Client: My target is a PqqD family protein from Knoellia, possibly a single domain of it: MKVQRRQDQVVDWLSRDGETIVLARRSIVRLSDVGAAVFALTERPVDIEDLARGLEAEFGPPGSGSALAATTDAVTELVRHGVVRRSE

My starting binder is a nanobody: QVQLVESGGALVQPGGSLRLSCAASGFTIINSRVRWYRQAPGKEREWVAGMSAAGDWLSYEDSVKGRFTISRDDARNTVYLQMNSLKPEDTAVYYCNVRNDGEYWGQGTQVTVSS

In silico complex, binder last:
């Protein structure tokens, strides 16, 4: 499974003070710092397991569950907001 | 004036509990990444626990997982570390770290776990 930024929906974005705000075609999405890391790492398609390694390197091993599970939750949230998509 | 001040460090018996506090002044911890580090004598400072700015990613070093809990109270501008089932190897100076556009450290609080 790969994850990529929805290039067709993302118009612009601004990062300031640890926040990232994404201007999409139909919404303004405020990203958490985890969401911003997903956004930054998915400019090109990335395997979700590699994404999980990247997040674990930045945020540390999660307190419960796996880095993959925590990454999947973060990706699901960004998919719901139309910021990233999943692909094969 | 920007400041982080840790408190709550004490001498405690093995199996005991402590709650560390880290109060920020001169800036808000809202939208900040928060972490606890510790440094035992003769060792390098090591990461202990962390919380992402939104609180949607909590992380713990393996030896403290299940025993320590990081939390925050944005209204009181304070970060916490609840430490349960303390062991002698938890003996260290504990440091609070807050990161947003800048990075801030406290001066540390001593935790000693001994019979």
């Amino acid at each position: 499974m790969k994850v990529q930024r929805r290039q067709d929906q993302v118009v612009d974005w601004l990062s300031r003070d640890g926040e990232t705000i994404v201007l999409a075609r139909r919404s303004i999405v405020r990203l958490s710092d985890v969401g911003a890391a997903v956004f930054a790492l998915t400019e090109r398609p990335v395997d979700i397991e590699d994404l999980a390694r990247g997040l674990e390197a930045e945020f540390g091993p999660p307190g419960s569950g796996s880095a993959l599970a925590a990454t999947t939750d973060a990706v699901t949230e960004l998919v719901r907001h139309g910021v990233v998509r999943r692909s094969e | 004036q920007v400041q982080l001040v840790e408190s709550g460090g004490a001498l405690v018996q093995p199996g005991g509990s402590l709650r560390l506090s880290c109060a920020a002044s001169g800036f808000t911890i809202i939208n900040s990444r928060v972490r606890w580090y510790r440094q035992a004598p003769g060792k390098e400072r090591e990461w202990v626990a962390g919380m992402s700015a939104a609180g949607d990613w909590l992380s713990y070093e393996d030896s403290v997982k299940g025993r320590f809990t990081i939390s925050r109270d944005d209204a009181r501008n304070t970060v916490y570390l609840q430490m349960n089932s303390l062991k002698p190897e938890d003996t260290a100076v504990y440091y609070c770290n807050v990161r947003n556009d800048g990075e801030y450290w406290g001066q540390g609080t001593q935790v000693t776990v001994s019979s």

How does it sit?

Consultant: Every structure and binding change here is computed by a model, not measured. Numbering is sequential along each chain, not by an antibody scheme. The binder's CDR2 lies across the target's S32 to V34 and F59 to G63, with framework residues alongside that second stretch. CDR1 meets the target's acidic E19, D33 and E58, and CDR3 reaches its D17.

Client: The binder's W57, in CDR2, nestles among the target's V34, L55, F59, P62 and A70 and hydrogen-bonds to the G60 backbone. Can I order W57→G without worrying about losing binding?

Consultant: No, predicted binding drops, and the model cannot place the variant reliably. Glycine probably leaves that hydrophobic pocket empty. The starting design remains the reference, our best so far.

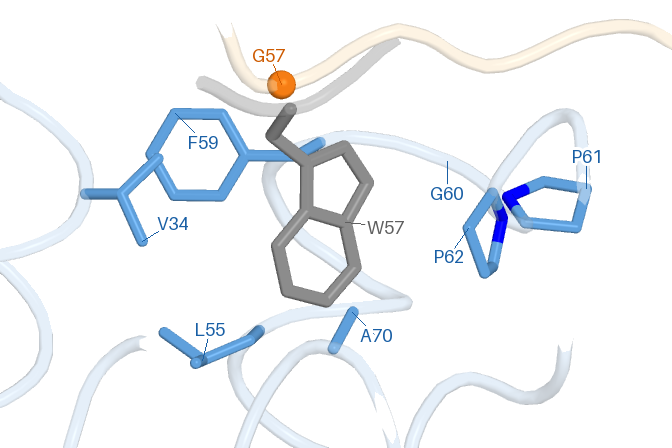
W57→G laid onto the earlier pose near the target's V34, L55, F59 and P62, with the old side chain gray, the new orange and target residues blue. Throughout, dashed lines are the polar contacts of just the one model drawn; the description keeps to bonds found in a majority of the models.

Client: The binder's A54, also in CDR2, rests against the target's S32. Does A54→W reduce affinity?

Consultant: No, it raises the predicted affinity. Tryptophan keeps that contact and extends to the target's R30 and L31. Its broad ring plausibly covers a stretch of strand that alanine cannot reach. This variant becomes the reference.

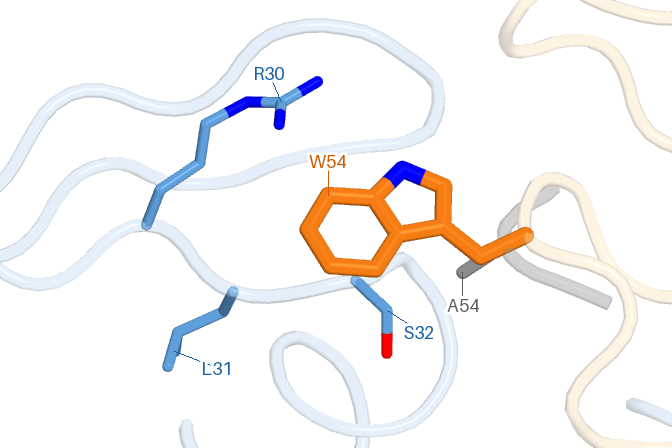
A54→W with the target's R30, L31 and S32.

Client: The binder's D56 hydrogen-bonds to the target's S32 and touches V34, but sits near the like-charged D33. Does D56→S favour binding or disfavour it?

Consultant: The prediction strongly disfavours it and offers no dependable pose. Aspartate's hydrogen bond and fit may be worth more than any repulsion costs. D56 stays.

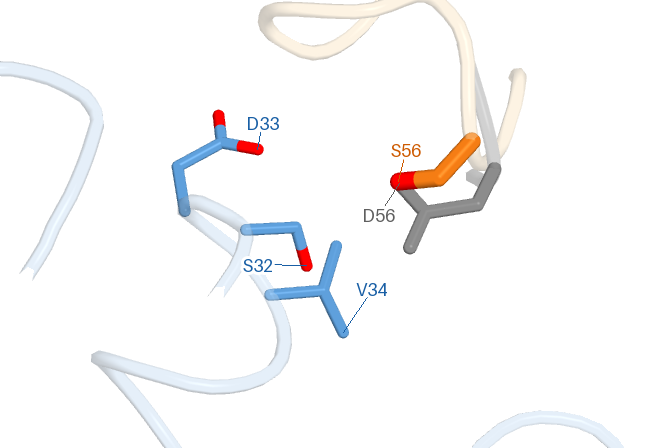
D56→S laid onto the earlier pose, beside the target's S32, D33 and V34.

Client: In CDR1, the binder's R33 forms salt bridges with the target's D33 and E58 and leans on F59. Is R33→S safe to order?

Consultant: Yes, binding is expected to improve, although serine only grazes the target's D33 and F59. The binder's R35 gains a salt bridge with E58, and its W47 moves from the target's P61 to F59. The binder's S59 switches its hydrogen bond from the target's F59 backbone to that of P61, while its K65 loses one to P62. Removing a bulky arginine may let the neighbours settle better. The reference now carries A54→W + R33→S.

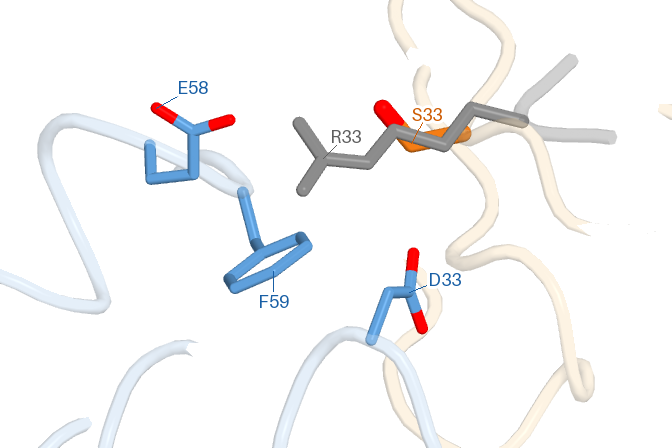
R33→S with the target's D33, E58 and F59.

Client: The binder's W54 covers the target's R30, L31 and S32. Does W54→Y reduce affinity?

Consultant: Yes, the computed affinity falls sharply. Tyrosine touches only the target's S32, so an aromatic ring alone is apparently not enough. The reference keeps tryptophan.

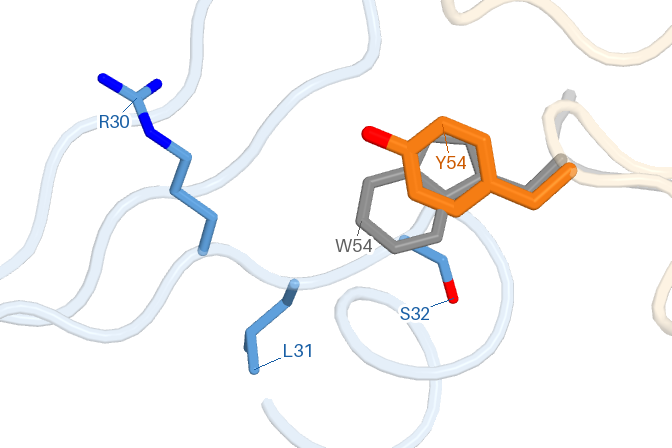
W54→Y with the target's R30, L31 and S32.

Client: At that same site against the target's strand, does W54→N favour binding or disfavour it?

Consultant: It is heavily disfavoured in the model. Asparagine just brushes the target's S32 and D33. The binder's S33 gains a backbone hydrogen bond to D33, but its D56 loses hold of the target's S32 and V34. The damage seems to spread along the loop, so W54 stays.

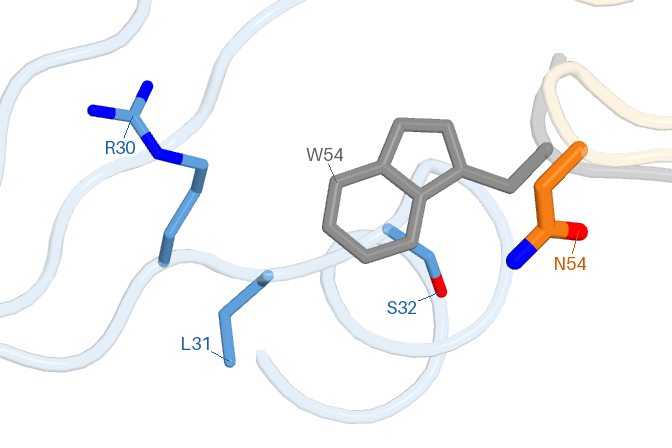
W54→N with the target's R30, L31 and S32.

Client: The binder's S59, in CDR2, lies against the target's G60 and hydrogen-bonds to the P61 backbone. Can I order S59→T without losing binding?

Consultant: No, expect a large drop, with no trustworthy placement. Threonine keeps the hydroxyl but adds a methyl group, and there may be no room for that so close to the target's backbone. Serine stays.

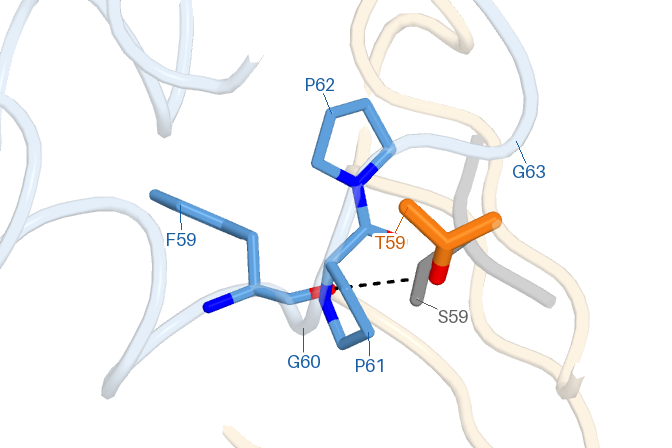
S59→T with the target's F59 to G63.

Client: Back to the binder's W54, lying over the target's R30 to S32. Does W54→S lower affinity?

Consultant: Yes, predicted affinity is far lower, and the pose becomes uncertain. Serine is presumably too small to cover that strand. The reference is unchanged.

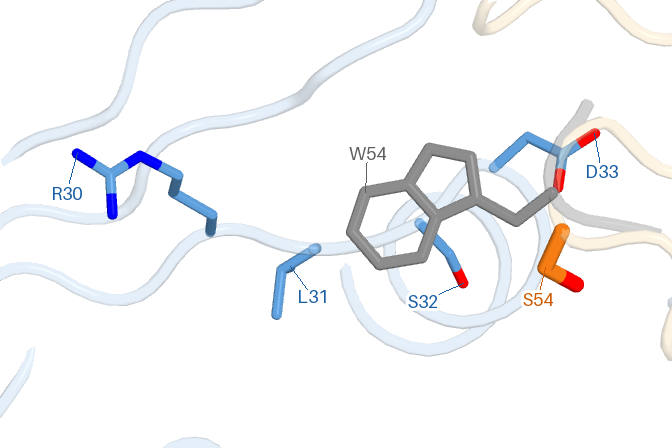
W54→S with the target's R30 to D33.

Client: And W54→M, against the same target residues: favourable or unfavourable?

Consultant: Very unfavourable, by the prediction. Methionine reaches only the target's S32, and the binder's D56 again loses its contacts with S32 and V34. Among the residues tried here, only tryptophan also reaches R30 and L31, which probably explains why it keeps its place.

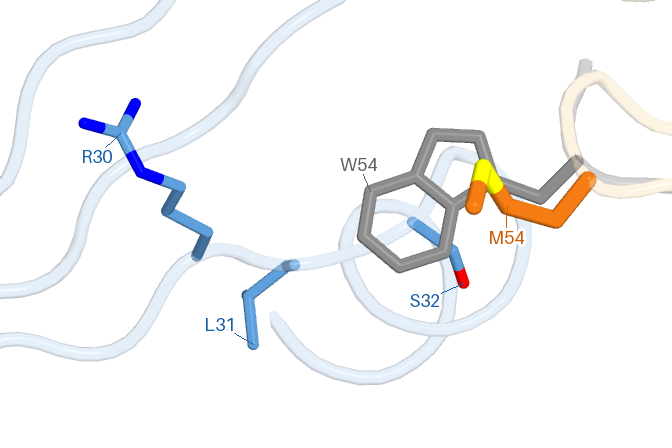
W54→M with the target's R30, L31 and S32.

Client: The binder's N31, in CDR1, touches the target's E19 and hydrogen-bonds to it. Can I order N31→G without worry?

Consultant: No, modelled binding weakens. Glycine makes only glancing contact with the target's D17 and G18. Losing the amide that pairs with E19 is the likely cost, so N31 stays.

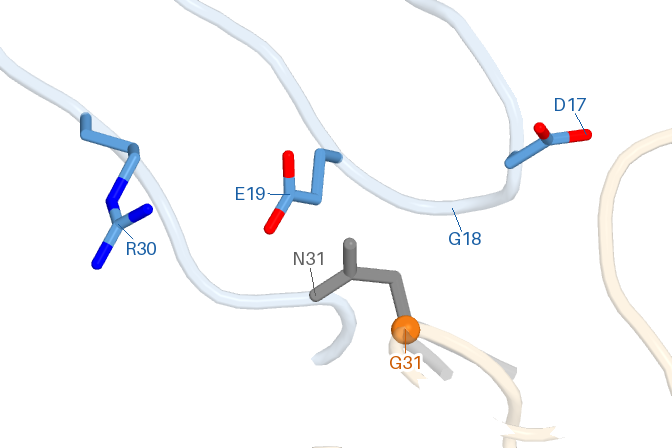
N31→G with the target's D17, G18, E19 and R30.

Client: The binder's A53 sits against the target's D33 and hydrogen-bonds to it through its own backbone. Its R99, in CDR3, forms a salt bridge with the target's E58. Does A53→N + R99→K reduce affinity?

Consultant: No, the pair raises predicted affinity. Asparagine keeps alanine's contacts and adds hydrogen bonds to the target's backbone at G18 and D33, while lysine preserves the salt bridge. The added bonds are a plausible explanation, but neither swap appears alone, so neither can take the credit. Both join the reference.

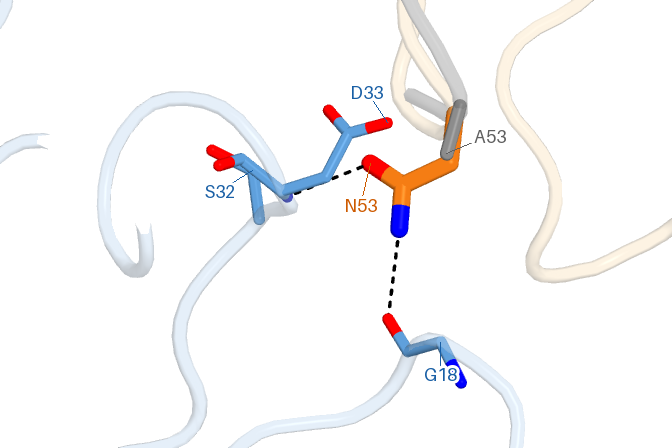
A53→N with the target's G18, S32 and D33.

Client: The binder's R35, in CDR1, holds the target's E58 by a salt bridge and a hydrogen bond to its backbone. Does R35→Y favour binding or disfavour it?

Consultant: Computed binding is much worse, and the model finds no convincing way to seat the variant. Tyrosine has no positive charge to offer the glutamate, which may be the reason. Arginine stays.

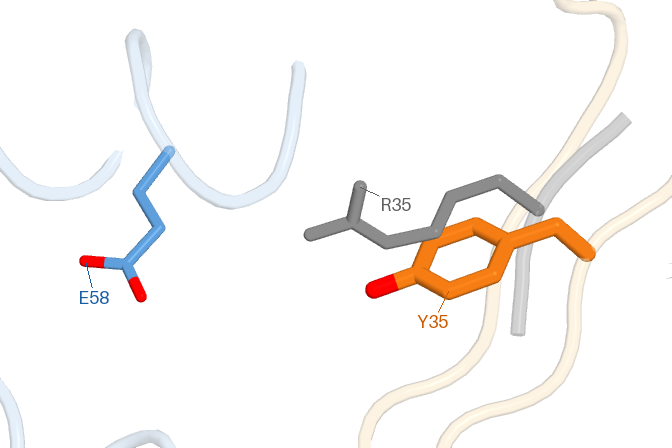
R35→Y with the target's E58.

Client: In CDR3, the binder's D101 touches the target's R16 and D17 and hydrogen-bonds to the D17 backbone, despite their shared charge. Can I order D101→T and keep binding?

Consultant: Yes, predicted binding holds about steady. Threonine makes no lasting contact with the target. Perhaps the lost contacts and the relieved repulsion cancel, or this position simply contributes little. With no clear gain, the reference keeps D101.

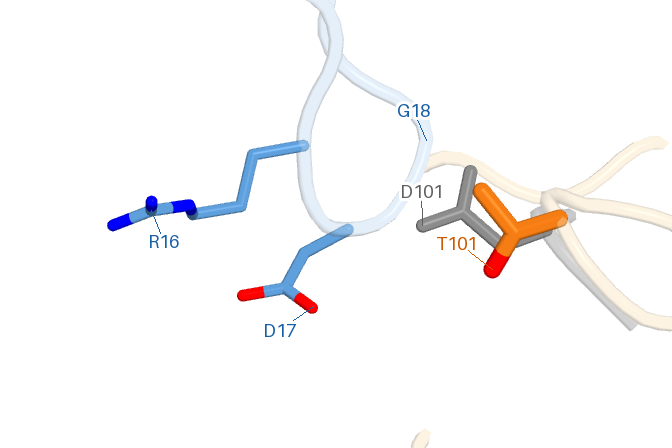
D101→T with the target's R16, D17 and G18.

Client: The binder's N53 hydrogen-bonds to the target's G18 and D33, and its W57 fills the pocket around the target's F59, now touching A67 too. Does N53→G + W57→F reduce affinity?

Consultant: Yes, the model predicts a steep fall and no settled pose. Glycine lacks the amide, while phenylalanine is smaller than tryptophan and lacks the ring NH for bonding to the target's G60. Either or both could be responsible, and neither is kept.

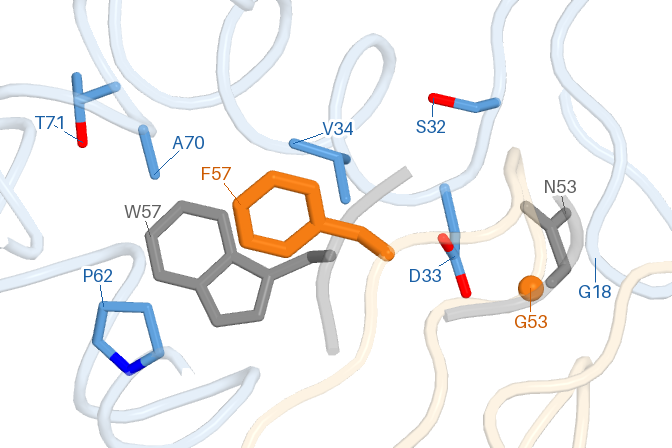
N53→G + W57→F laid onto the earlier pose, near the target's G18, D33, V34, P62 and A70.

Client: The binder's S33 only skims the target's D33 and F59, while its S59 meets the target's G60 and P61. Does S33→T + S59→D help binding or hinder it?

Consultant: It is predicted to hinder it greatly, leaving the placement in doubt. Aspartate is larger than serine and cannot donate a hydrogen bond to a backbone carbonyl. Crowding at binder position 59 would fit the threonine result there too, though S33→T may share the blame. Both serines stay.

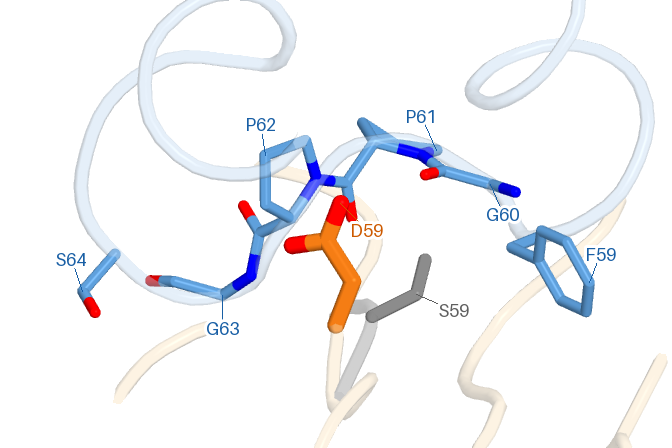
S59→D with the target's F59 to S64.

Client: The binder's S32 has slight contact with the target's D33, and its L58 pairs backbone to backbone with the target's G63. Can I order S32→K + L58→F without losing binding?

Consultant: No, a large loss is expected. Phenylalanine keeps the backbone bond, and lysine hardly reaches the target's D17. The binder's S33 gains a hydrogen bond to the target's D33, while its D101 loses the R16 contact and the bond to D17. These shifts don't explain so large a drop or single out either swap. The reference stands.

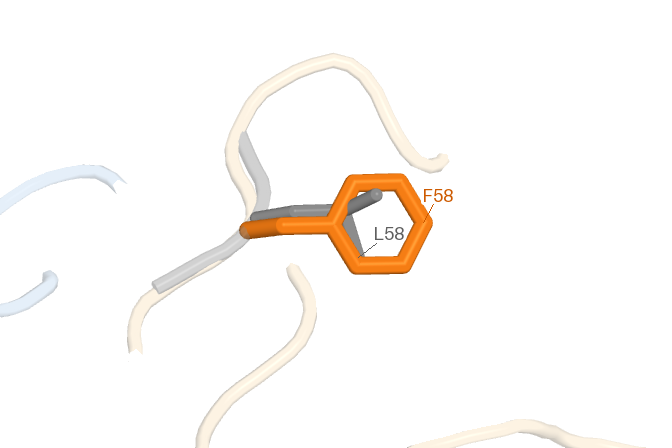
L58→F, with no target residue close enough to be drawn.

Client: The binder's D56 still bonds to the target's S32 and touches V34, close to the acidic D33. Does D56→H reduce affinity?

Consultant: Yes, markedly in the prediction, and the pose is unreliable. Both the smaller serine and the bulkier histidine remove the negative charge and fare poorly, suggesting that aspartate's shape and hydrogen bonding suit this site. It stays.

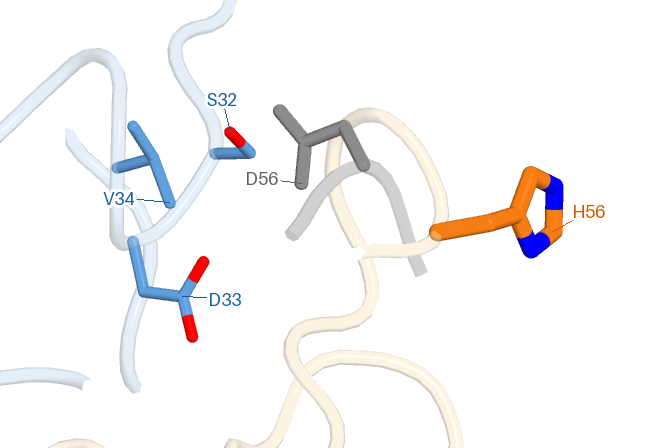
D56→H laid onto the earlier pose, beside the target's S32, D33 and V34.

Client: Which design comes out best overall?

Consultant: The one carrying R33→S + A53→N + A54→W + R99→K. It is predicted to bind far better than the start, with a confidently modelled interface: QVQLVESGGALVQPGGSLRLSCAASGFTIINSSVRWYRQAPGKEREWVAGMSNWGDWLSYEDSVKGRFTISRDDARNTVYLQMNSLKPEDTAVYYCNVKNDGEYWGQGTQVTVSS

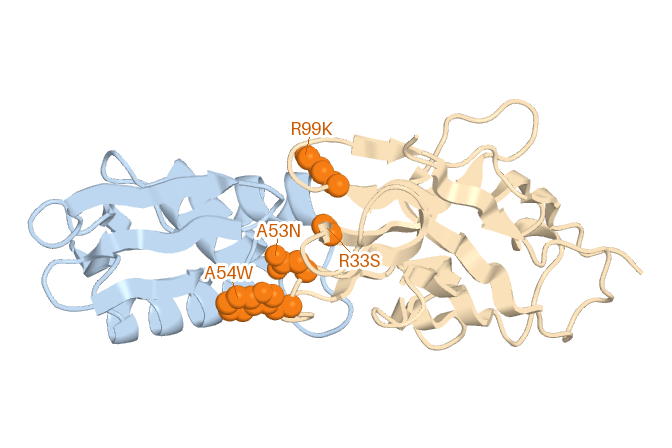
The whole final complex, with the target pale blue, the binder pale orange and side chains that differ from the start as orange spheres.

Client: So what does this target want from a binder?

Consultant: The predictions favour an interface carried mainly by CDR2. They favour tryptophan at binder position 57 for the hydrophobic pocket, and at 54 to cover the target's R30 to S32. Aspartate suits 56, bonding to the target's S32, and a small serine suits 59, beside the target's G60 and P61.

In CDR1 they favour asparagine at 31 for the target's E19, arginine at 35 for its E58, and serine over arginine at 33. The binder's N53 and K99 are supported only as a pair, while 101 tolerates threonine.

They argue against shrinking either tryptophan, enlarging the binder's S59 or replacing its R35 with tyrosine. They also caution against judging by charge alone: the binder's R33 forms salt bridges yet is better replaced, while its D56 sits near a like charge yet is better kept.